Shaping an antibody Fv against a DUF1842 domain-containing protein

The starting design was an antibody Fv that found no settled position on its target, a DUF1842 domain-containing protein. Every structure and binding outcome here was computed, and none was measured.

Target sequence: MSDLLAGAYLAKGTIGNVGTPGAPIASFSLVVVPSQNSVSGTVVITQAVHGPDSHIVVPVTGKIYATGFGQFTQVVSLKGQYVHTFPPPAIGAFLADFDAHLAIDGSWNGTGGFSYYQHDIENVPVKAAANLQAELA

Starting design: VH: QVQLVQSGAEVKKPGASVKVSCKASGYTRNDLTFNWMRQAPGQGLEWMGWIHIEAGVTKYADKFQGRVTFTLDTSISTAYMELSRLRSDDTAVYYCARNNSYKQAAAYWGQGTLVTVSS VL: DVVMTQSPLSLPVTLGQPASISCRSSQSLLDSDGNNFLHWYLQKPGQSPQLLIYKASNRASGVPDRFSGSGSGTDFTLKISRVEAEDVGVYYCMQSLNFPLTFGQGTKLEIK

In silico complex, binder last:
């Protein structure tokens, strides 16, 4: 049992063009268990728009695989579902899919994309949580 | 040992496409990517890109972006490289190679496939 | 792109004598974990390349111990302590730290 959790860690960061007005940003908070090739956690999609799409919380699961190279040492696939509601006056809700694919280094920096509802975001930066990086900027 | 067997030599005209296959004897947990290289006659080696076996994610060298496609058929352990809009300077031996997780290098190479592009 | 520069490009060697090949990269190949992502390949006449040395200094399985690799960062060396007839071919260094993966120009080793 302890072998199954060996090397488990937390990964936080963003997928998207941070600083671009109106760009959708997917903020991830993930538990990574490399020995099981597994990832799970939460993605929060934020966008400066009017309506329910301004803040979307998605529970996610996924897989992580080594690439065997130095720059993008890992690939990550995330999947999840969230309740999508229509803005008034429309009535209704349904389960919408979330998908993400990342190519990252060991520090969780790289490139990737994500899709949700009718939106596809491709070829955007993946950046590790900027607590330390923001302090250095 | 991982064995990689590639499809046979091809002769193509400019403007055509070619699809080279690379069959592995099997996958292990240490086999991560199929890589594609080429070597023009009398020239050195050039990396074209890779496809990740488990994830299906591809990375293409910029030079080939838009002309090359990598695919996998996992049911027969076979990777494919398709290069379109061929021109005479695409004449080369094309190699597939498997990356090893411990060595982090292309450790196992196929025998190569000569593609000749001539009018 | 990381440029890999080999020297010499042609290396005639007397059988039984040592040989040395240099590879220089335009950027450091040392990652944060202390690994050098520099590899050496031999392409014998009419064959596909074969891995000799991975991560600068590690011999691949089945490679004779007369082959050794050294160096770090940007400067790397492949040495053959005693050249044998089966060592003839073209030697390539290759870096796998940054995309695109890049090879040196090759060093053709031949017996005088």
């Amino acid at each position: 049992m302890s072998d199954l959790l060996a090397g488990a860690y937390l990964a936080k960061g963003t997928i998207g063009n941070v600083g671009t007005p109106g760009a959708p940003i997917a903020s991830f908070s993930l538990v990574v268990v490399p020995s099981q090739n597994s990832v799970s956690g939460t993605v929060v999609i934020t966008q400066a728009v009017h309506g329910p799409d301004s803040h979307i919380v998605v529970p996610v699961t996924g897989k992580i695989y080594a690439t065997g190279f130095g720059q993008f040492t890992q690939v990550v696939s995330l999947k999840g579902q969230y309740v999508h509601t229509f803005p008034p006056p429309a009535i209704g809700a349904f389960l919408a899919d979330f998908d993400a694919h990342l190519a990252i280094d060991g520090s969780w920096n790289g490139t990737g994309g994500f899709s949700y509802y009718q939106h596809d975001i491709e070829n955007v930066p993946v950046k590790a949580a900027a607590n330390l990086q923001a302090e250095l900027a | 040992q991982v064995q990689l067997v590639q499809s046979g030599a091809e002769v193509k005209k400019p403007g055509a496409s070619v699809k080279v296959s690379c069959k592995a004897s099997g996958y292990t947990r240490n086999d991560l990517t199929f890589n594609w290289m080429r070597q023009a006659p009398g020239q050195g080696l050039e990396w074209m890109g890779w496809i990740h076996i488990e994830a299906g994610v591809t990375k293409y060298a910029d030079k080939f972006q838009g002309r090359v496609t990598f695919t996998l058929d996992t049911s027969i352990s076979t990777a494919y490289m398709e290069l379109s809009r061929l021109r005479s300077d695409d004449t080369a031996v094309y190699y597939c190679a498997r990356n090893n997780s411990y060595k982090q290098a292309a450790a196992y190479w196929g025998q190569g496939t000569l593609v000749t592009v001539s009018s | 792109d990381v440029v890999m520069t080999q020297s010499p490009l042609s290396l005639p060697v007397t059988l039984g004598q040592p040989a040395s090949i240099s590879c220089r990269s335009s950027q450091s190949l040392l990652d944060s974990d202390g690994n050098n992502f520099l590899h050496w390949y031999l392409q014998k006449p009419g064959q596909s390349p074969q891995l000799l040395i991975y991560k600068a200094s590690n011999r691949a399985s089945g490679v004779p111990d007369r082959f050794s690799g050294s160096g770090s960062g940007t400067d790397f060396t492949l040495k053959i302590s005693r050249v044998e007839a089966e060592d003839v071919g073209v030697y390539y260094c290759m870096q796998s730290l940054n995309f695109p993966l890049t090879f040196g120009q090759g060093t053709k080793l031949e017996i005088k």

HC and LC mark the binder's heavy and light chains, each numbered sequentially rather than by an antibody convention. Each round began from the baseline, the best design so far.

Round 1 changed Y to P at HC position 102 and F to H at LC position 99. For this variant, the predicted strength of binding grew greatly, and it became the baseline. The Fv now had a defined position. LC H99, in CDR-L3, lay against target loop residues F69 and F72 and made a backbone hydrogen bond to target Q71. HC P102, in CDR-H3, only grazed target T67 and G68. The histidine was more engaged, but removing the tyrosine could also have mattered.

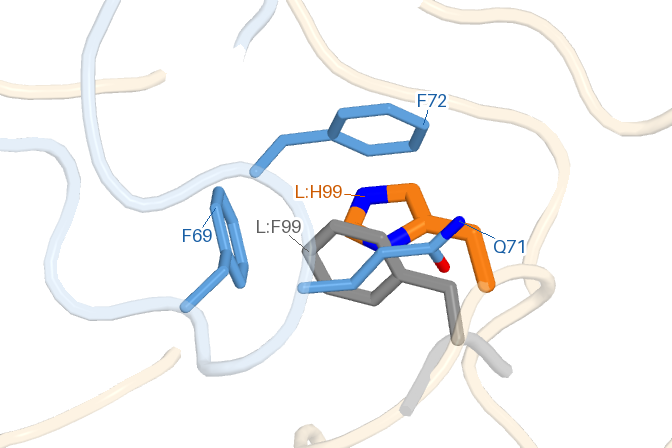
F to H at LC position 99, with the old side chain gray, the new one orange, and target F69, Q71 and F72 blue. Dashes in these pictures mark polar contacts in a single prediction; a bond that most other predictions lack is treated as absent in the text.

Round 2 changed F to Y at LC position 37 and N to S at LC position 98. Modelled recognition of the target was probably poorer, so the baseline stood. LC F37, in CDR-L1, had rested on target F69 and G70, whereas tyrosine kept no lasting contact, perhaps because its hydroxyl fitted badly there. LC S98 hydrogen-bonded to target Q71, which the asparagine had only brushed, but this apparently did not compensate.

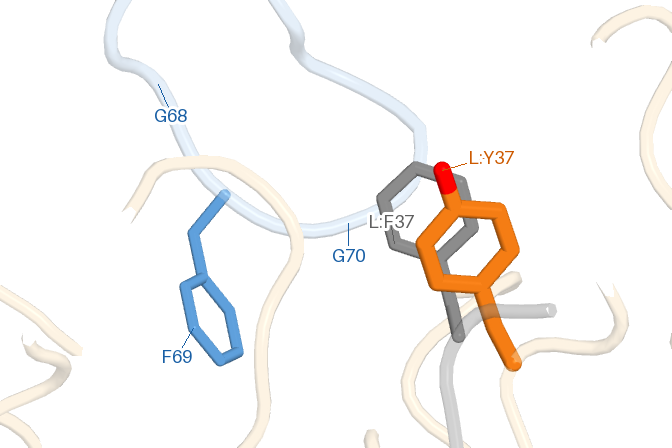
F to Y at LC position 37, with target G68, F69 and G70.

Round 3 changed N to I at HC position 35 and P to T at HC position 102. Set against the baseline, its predicted binding was superior, and both mutations were kept. In CDR-H1, HC N35 had scarcely reached target F69, while isoleucine settled against it, a natural pairing of a nonpolar side chain with an aromatic ring. HC T102 gave up the proline's faint contacts. The isoleucine was the likelier contributor, though it was not tested alone.

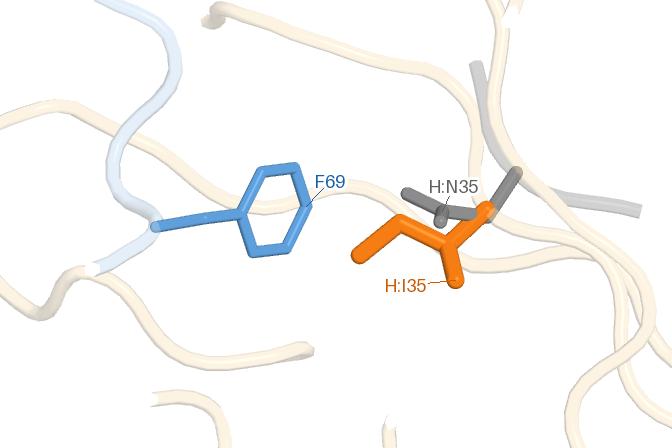
N to I at HC position 35, with target F69.

Round 4 changed W to Y at HC position 50 and N to Y at HC position 99. Predicted binding strength shrank sharply, and both were discarded. HC W50, in CDR-H2, had spanned target T67, F69 and V75, and HC N99, in CDR-H3, had hydrogen-bonded to the target T67 backbone. The variant could not be placed reliably. Tyrosine may have been too small to replace the indole, too bulky to replace the amide, or both.

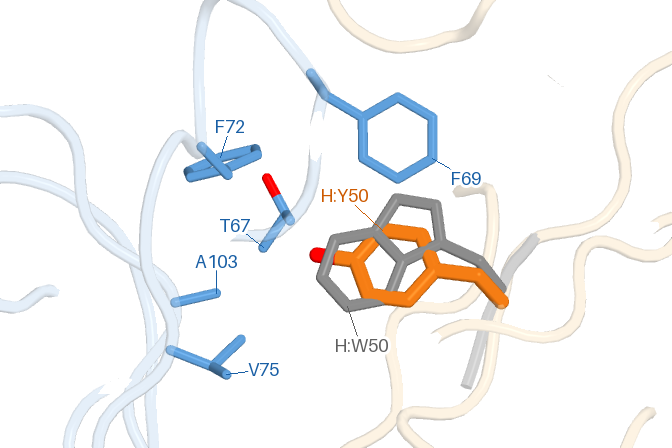
W to Y at HC position 50, laid onto the earlier design's pose, with target T67, F69, F72, V75 and A103.

Round 5 changed S to I at LC position 96 and H to Y at LC position 99. Computed recognition was much poorer, and neither was kept. LC I96 touched target F69 but lacked the serine's main-chain hydrogen bond with target G70. LC Y99 lay against target Q71 and F72, without the histidine's hydrogen bond or its contact with target F69. HC contacts shifted too, suggesting that the larger side chains had disturbed the loop's seating.

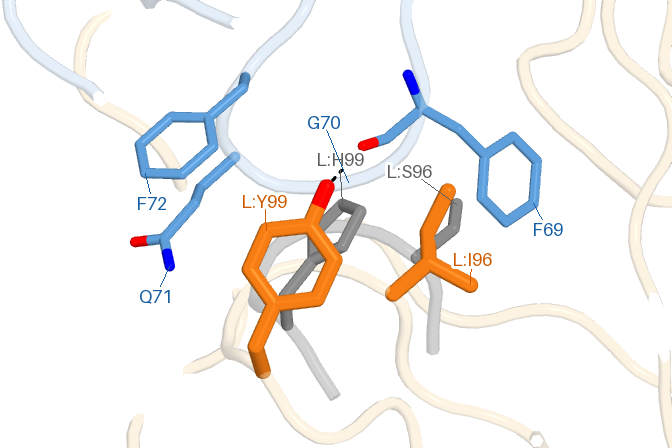
H to Y at LC position 99 and S to I at LC position 96, with target F69, G70, Q71 and F72.

Round 6 changed A to L at HC position 55 and L to G at LC position 97. Its modelled binding proved superior, making it the new baseline. HC A55 had reached target Y65 and V75, and the longer leucine also covered K63, V76 and S77 on the target strands, plausibly burying more surface. LC G97 lost the leucine's contact with target G70 but retained the main-chain hydrogen bond with target Q71, which needed no side chain. LC H99 now leaned on that glutamine as well. Either mutation could have supplied the gain.

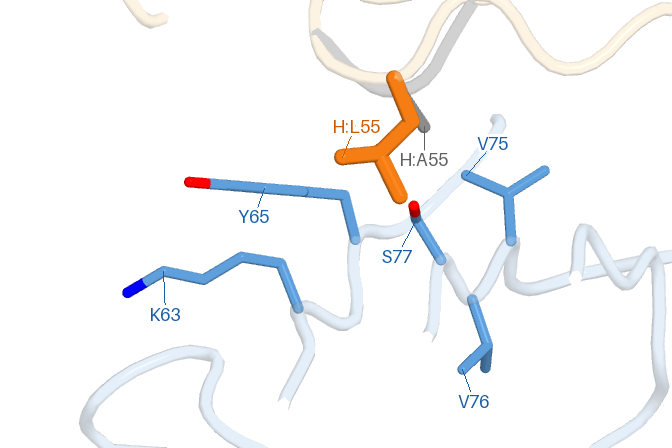
A to L at HC position 55, with target K63, Y65, V75, V76 and S77.

Round 7 changed L to Y at HC position 32 and E to D at HC position 54. The expected strength of binding fell steeply, and the baseline stayed. Before and after, HC residue 32 touched target A66 and T67, and HC residue 54 touched target Y65. HC N99 even gained contact with target F69. The contacts did not explain this loss.

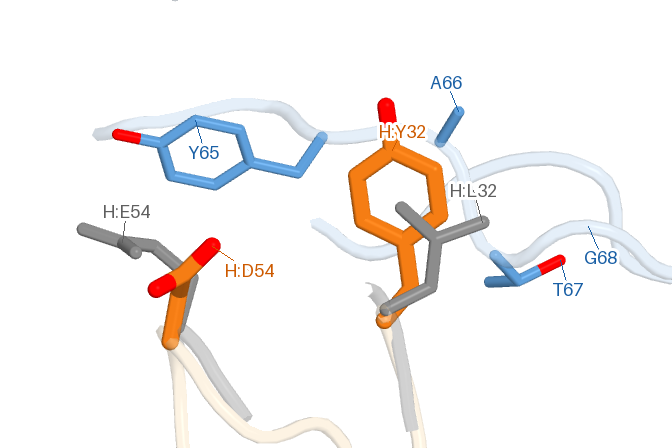
L to Y at HC position 32 and E to D at HC position 54, with target Y65, A66, T67 and G68.

Round 8 changed F to E at LC position 37 and L to Y at LC position 101. Predicted recognition was poorer, and the pair was dropped. LC E37 kept target G70 but lost F69, a ring poorly suited to a charged partner. LC Y101, in CDR-L3, preserved the leucine's contact with target F69 and added a hydrogen bond to the target Q71 backbone. HC A105 also reached F69, but HC T33 and W50 left it, so a rearranged pocket may have outweighed the new bond.

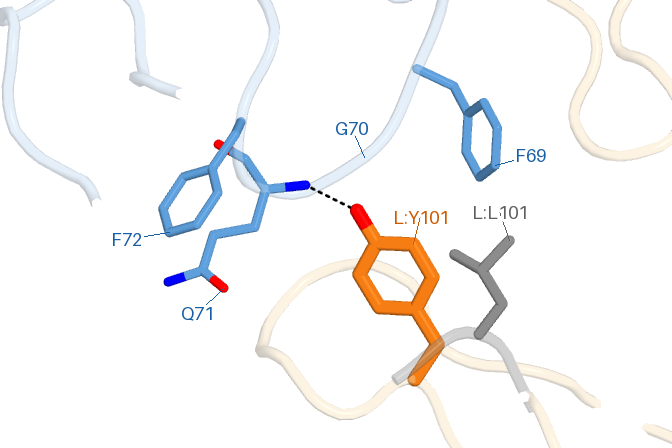
L to Y at LC position 101, with target F69, G70, Q71 and F72.

Round 9 changed H to I at HC position 52 and L to Y at HC position 55. Against the baseline, computed binding was far inferior, and both were rejected. HC H52 had touched target Y65, T67 and V75 and hydrogen-bonded to the target A66 backbone, while HC L55 had covered the strands. The variant had no dependable placement. An isoleucine side chain could not make that bond, and tyrosine may have crowded the strands.

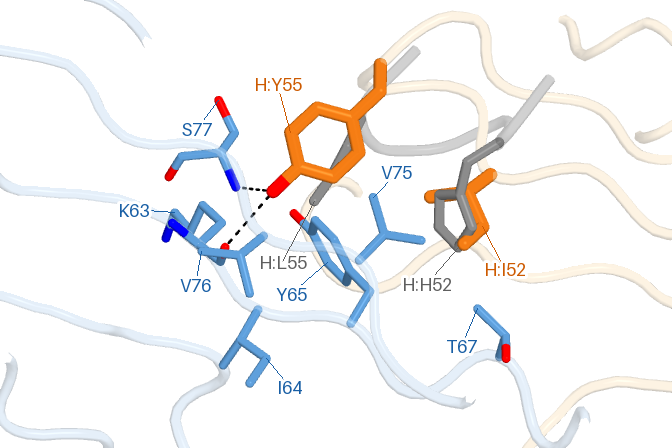
L to Y at HC position 55 and H to I at HC position 52, with target residues including K63, Y65, T67 and V75.

Round 10 changed L to M at HC position 55 and Q to S at HC position 104. Modelled binding strength shrank greatly, leaving the baseline unchanged. Methionine reached the same target residues as leucine. HC S104, in CDR-H3, kept the glutamine's contact with target G68 and added a hydrogen bond to its backbone. Nothing in these contacts accounted for the decline.

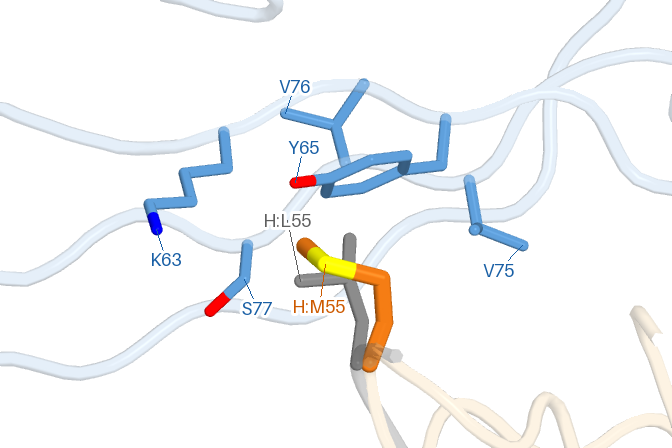
L to M at HC position 55, with target K63, Y65, V75, V76 and S77.

Round 11 changed N to L at HC position 99 and G to Y at LC position 97. Recognition was predicted to be far poorer, and neither was carried forward. The old residues had hydrogen-bonded to the target backbone at T67 and Q71, respectively, and the variant found no clear binding position. Leucine resembled asparagine in size but lacked its polar amide, while tyrosine may have been hard to accommodate in CDR-L3.

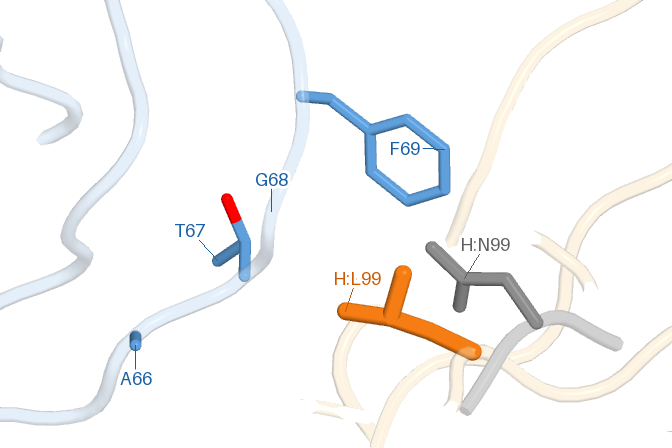
N to L at HC position 99, with target A66, T67, G68 and F69.

Round 12 changed N to Q at HC position 99 and F to Y at LC position 37. Its expected binding was far inferior to that of the baseline, which stood. HC Q99 kept the bond to the target T67 backbone and touched target F69, but HC W50 and H52 lost target T67, and HC H52 lost its bond to target A66. The longer amide may have displaced the loop. LC Y37 again let go of target F69 and G70, so the blame could not be divided.

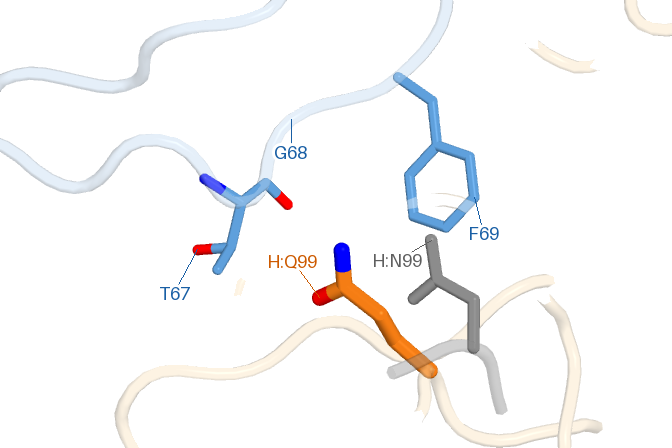
N to Q at HC position 99, with target T67, G68 and F69.

Round 13 changed N to S at LC position 98 and L to F at LC position 101. Computed binding strength dropped sharply, and both were set aside. LC S98 lost the asparagine's slight contact with target Q71, this time forming no hydrogen bond. LC F101 met target F69 as leucine had, but LC F37 lost that ring and HC K59 lost target F72. Together with round 8, this suggested that an aromatic residue here crowded the pocket.

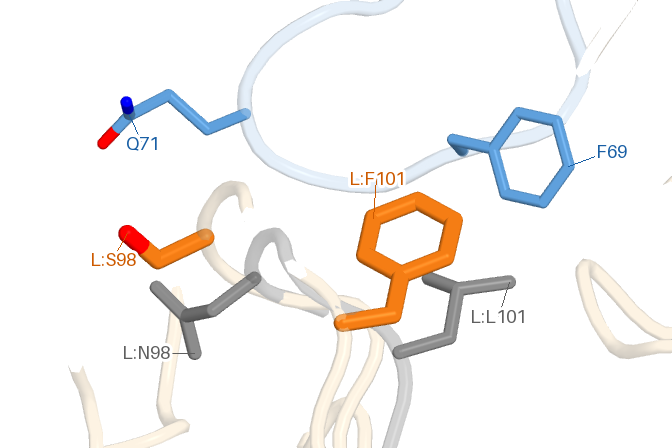
L to F at LC position 101 and N to S at LC position 98, with target F69 and Q71.

Round 14 changed K to I at HC position 59 and S to T at LC position 96. Predicted recognition was intact, about level with the baseline, which was retained. HC I59 stayed on target F72 and traded the lysine's hydrogen bond to target T111 for nonpolar contact with target A103. LC T96 touched target F69 while keeping the main-chain bond with target G70, unlike the earlier isoleucine. The mutations may have been neutral or may have offset each other.

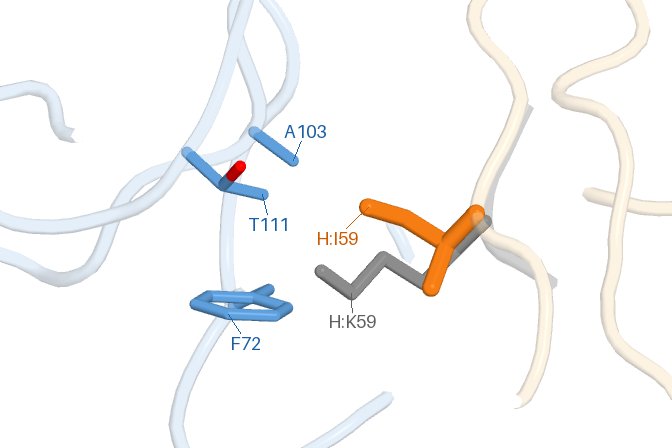
K to I at HC position 59, with target F72, A103 and T111.

The best design overall came from round 6. It differed from the start by HC I35, L55 and T102 and LC G97 and H99, with far better predicted binding and a confidently modelled interface.

Final design: VH: QVQLVQSGAEVKKPGASVKVSCKASGYTRNDLTFIWMRQAPGQGLEWMGWIHIELGVTKYADKFQGRVTFTLDTSISTAYMELSRLRSDDTAVYYCARNNSTKQAAAYWGQGTLVTVSS VL: DVVMTQSPLSLPVTLGQPASISCRSSQSLLDSDGNNFLHWYLQKPGQSPQLLIYKASNRASGVPDRFSGSGSGTDFTLKISRVEAEDVGVYYCMQSGNHPLTFGQGTKLEIK

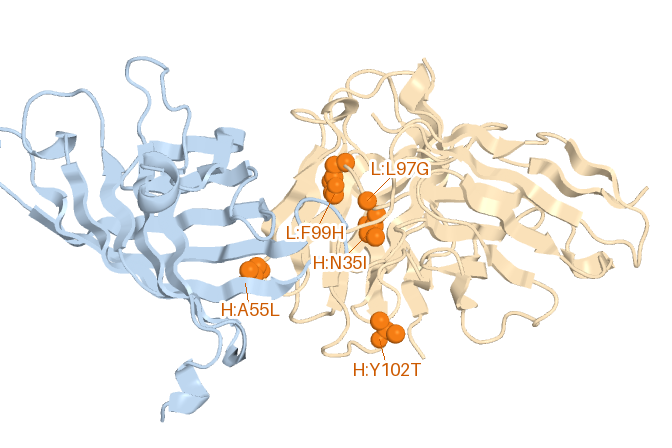
The whole final complex, with the target pale blue, the binder pale orange, and side chains that differ from the start as orange spheres.

The predictions favored a binder that enclosed target F69 with HC T33, I35 and W50 and LC F37, H99 and L101, a largely nonpolar and aromatic lining. Around it, they favored hydrogen bonds to the target backbone from a histidine at HC 52 and a short amide at HC 99, along with small residues at LC 96 and 97 whose main chain paired with target G70 and Q71. On the target strands around Y65 and V75, they favored leucine at HC 55, while HC 59 accepted lysine or isoleucine.

Because mutations came in pairs, the warnings were provisional. The predictions disfavored designs with tyrosine or glutamate at LC 37, aromatic residues at LC 101, bulkier residues at both LC 96 and 99, or the tested replacements for HC W50, H52, L55 and N99. They also favored keeping HC L32, E54 and Q104, where preserving contacts, or even adding a hydrogen bond, was not enough to preserve predicted binding.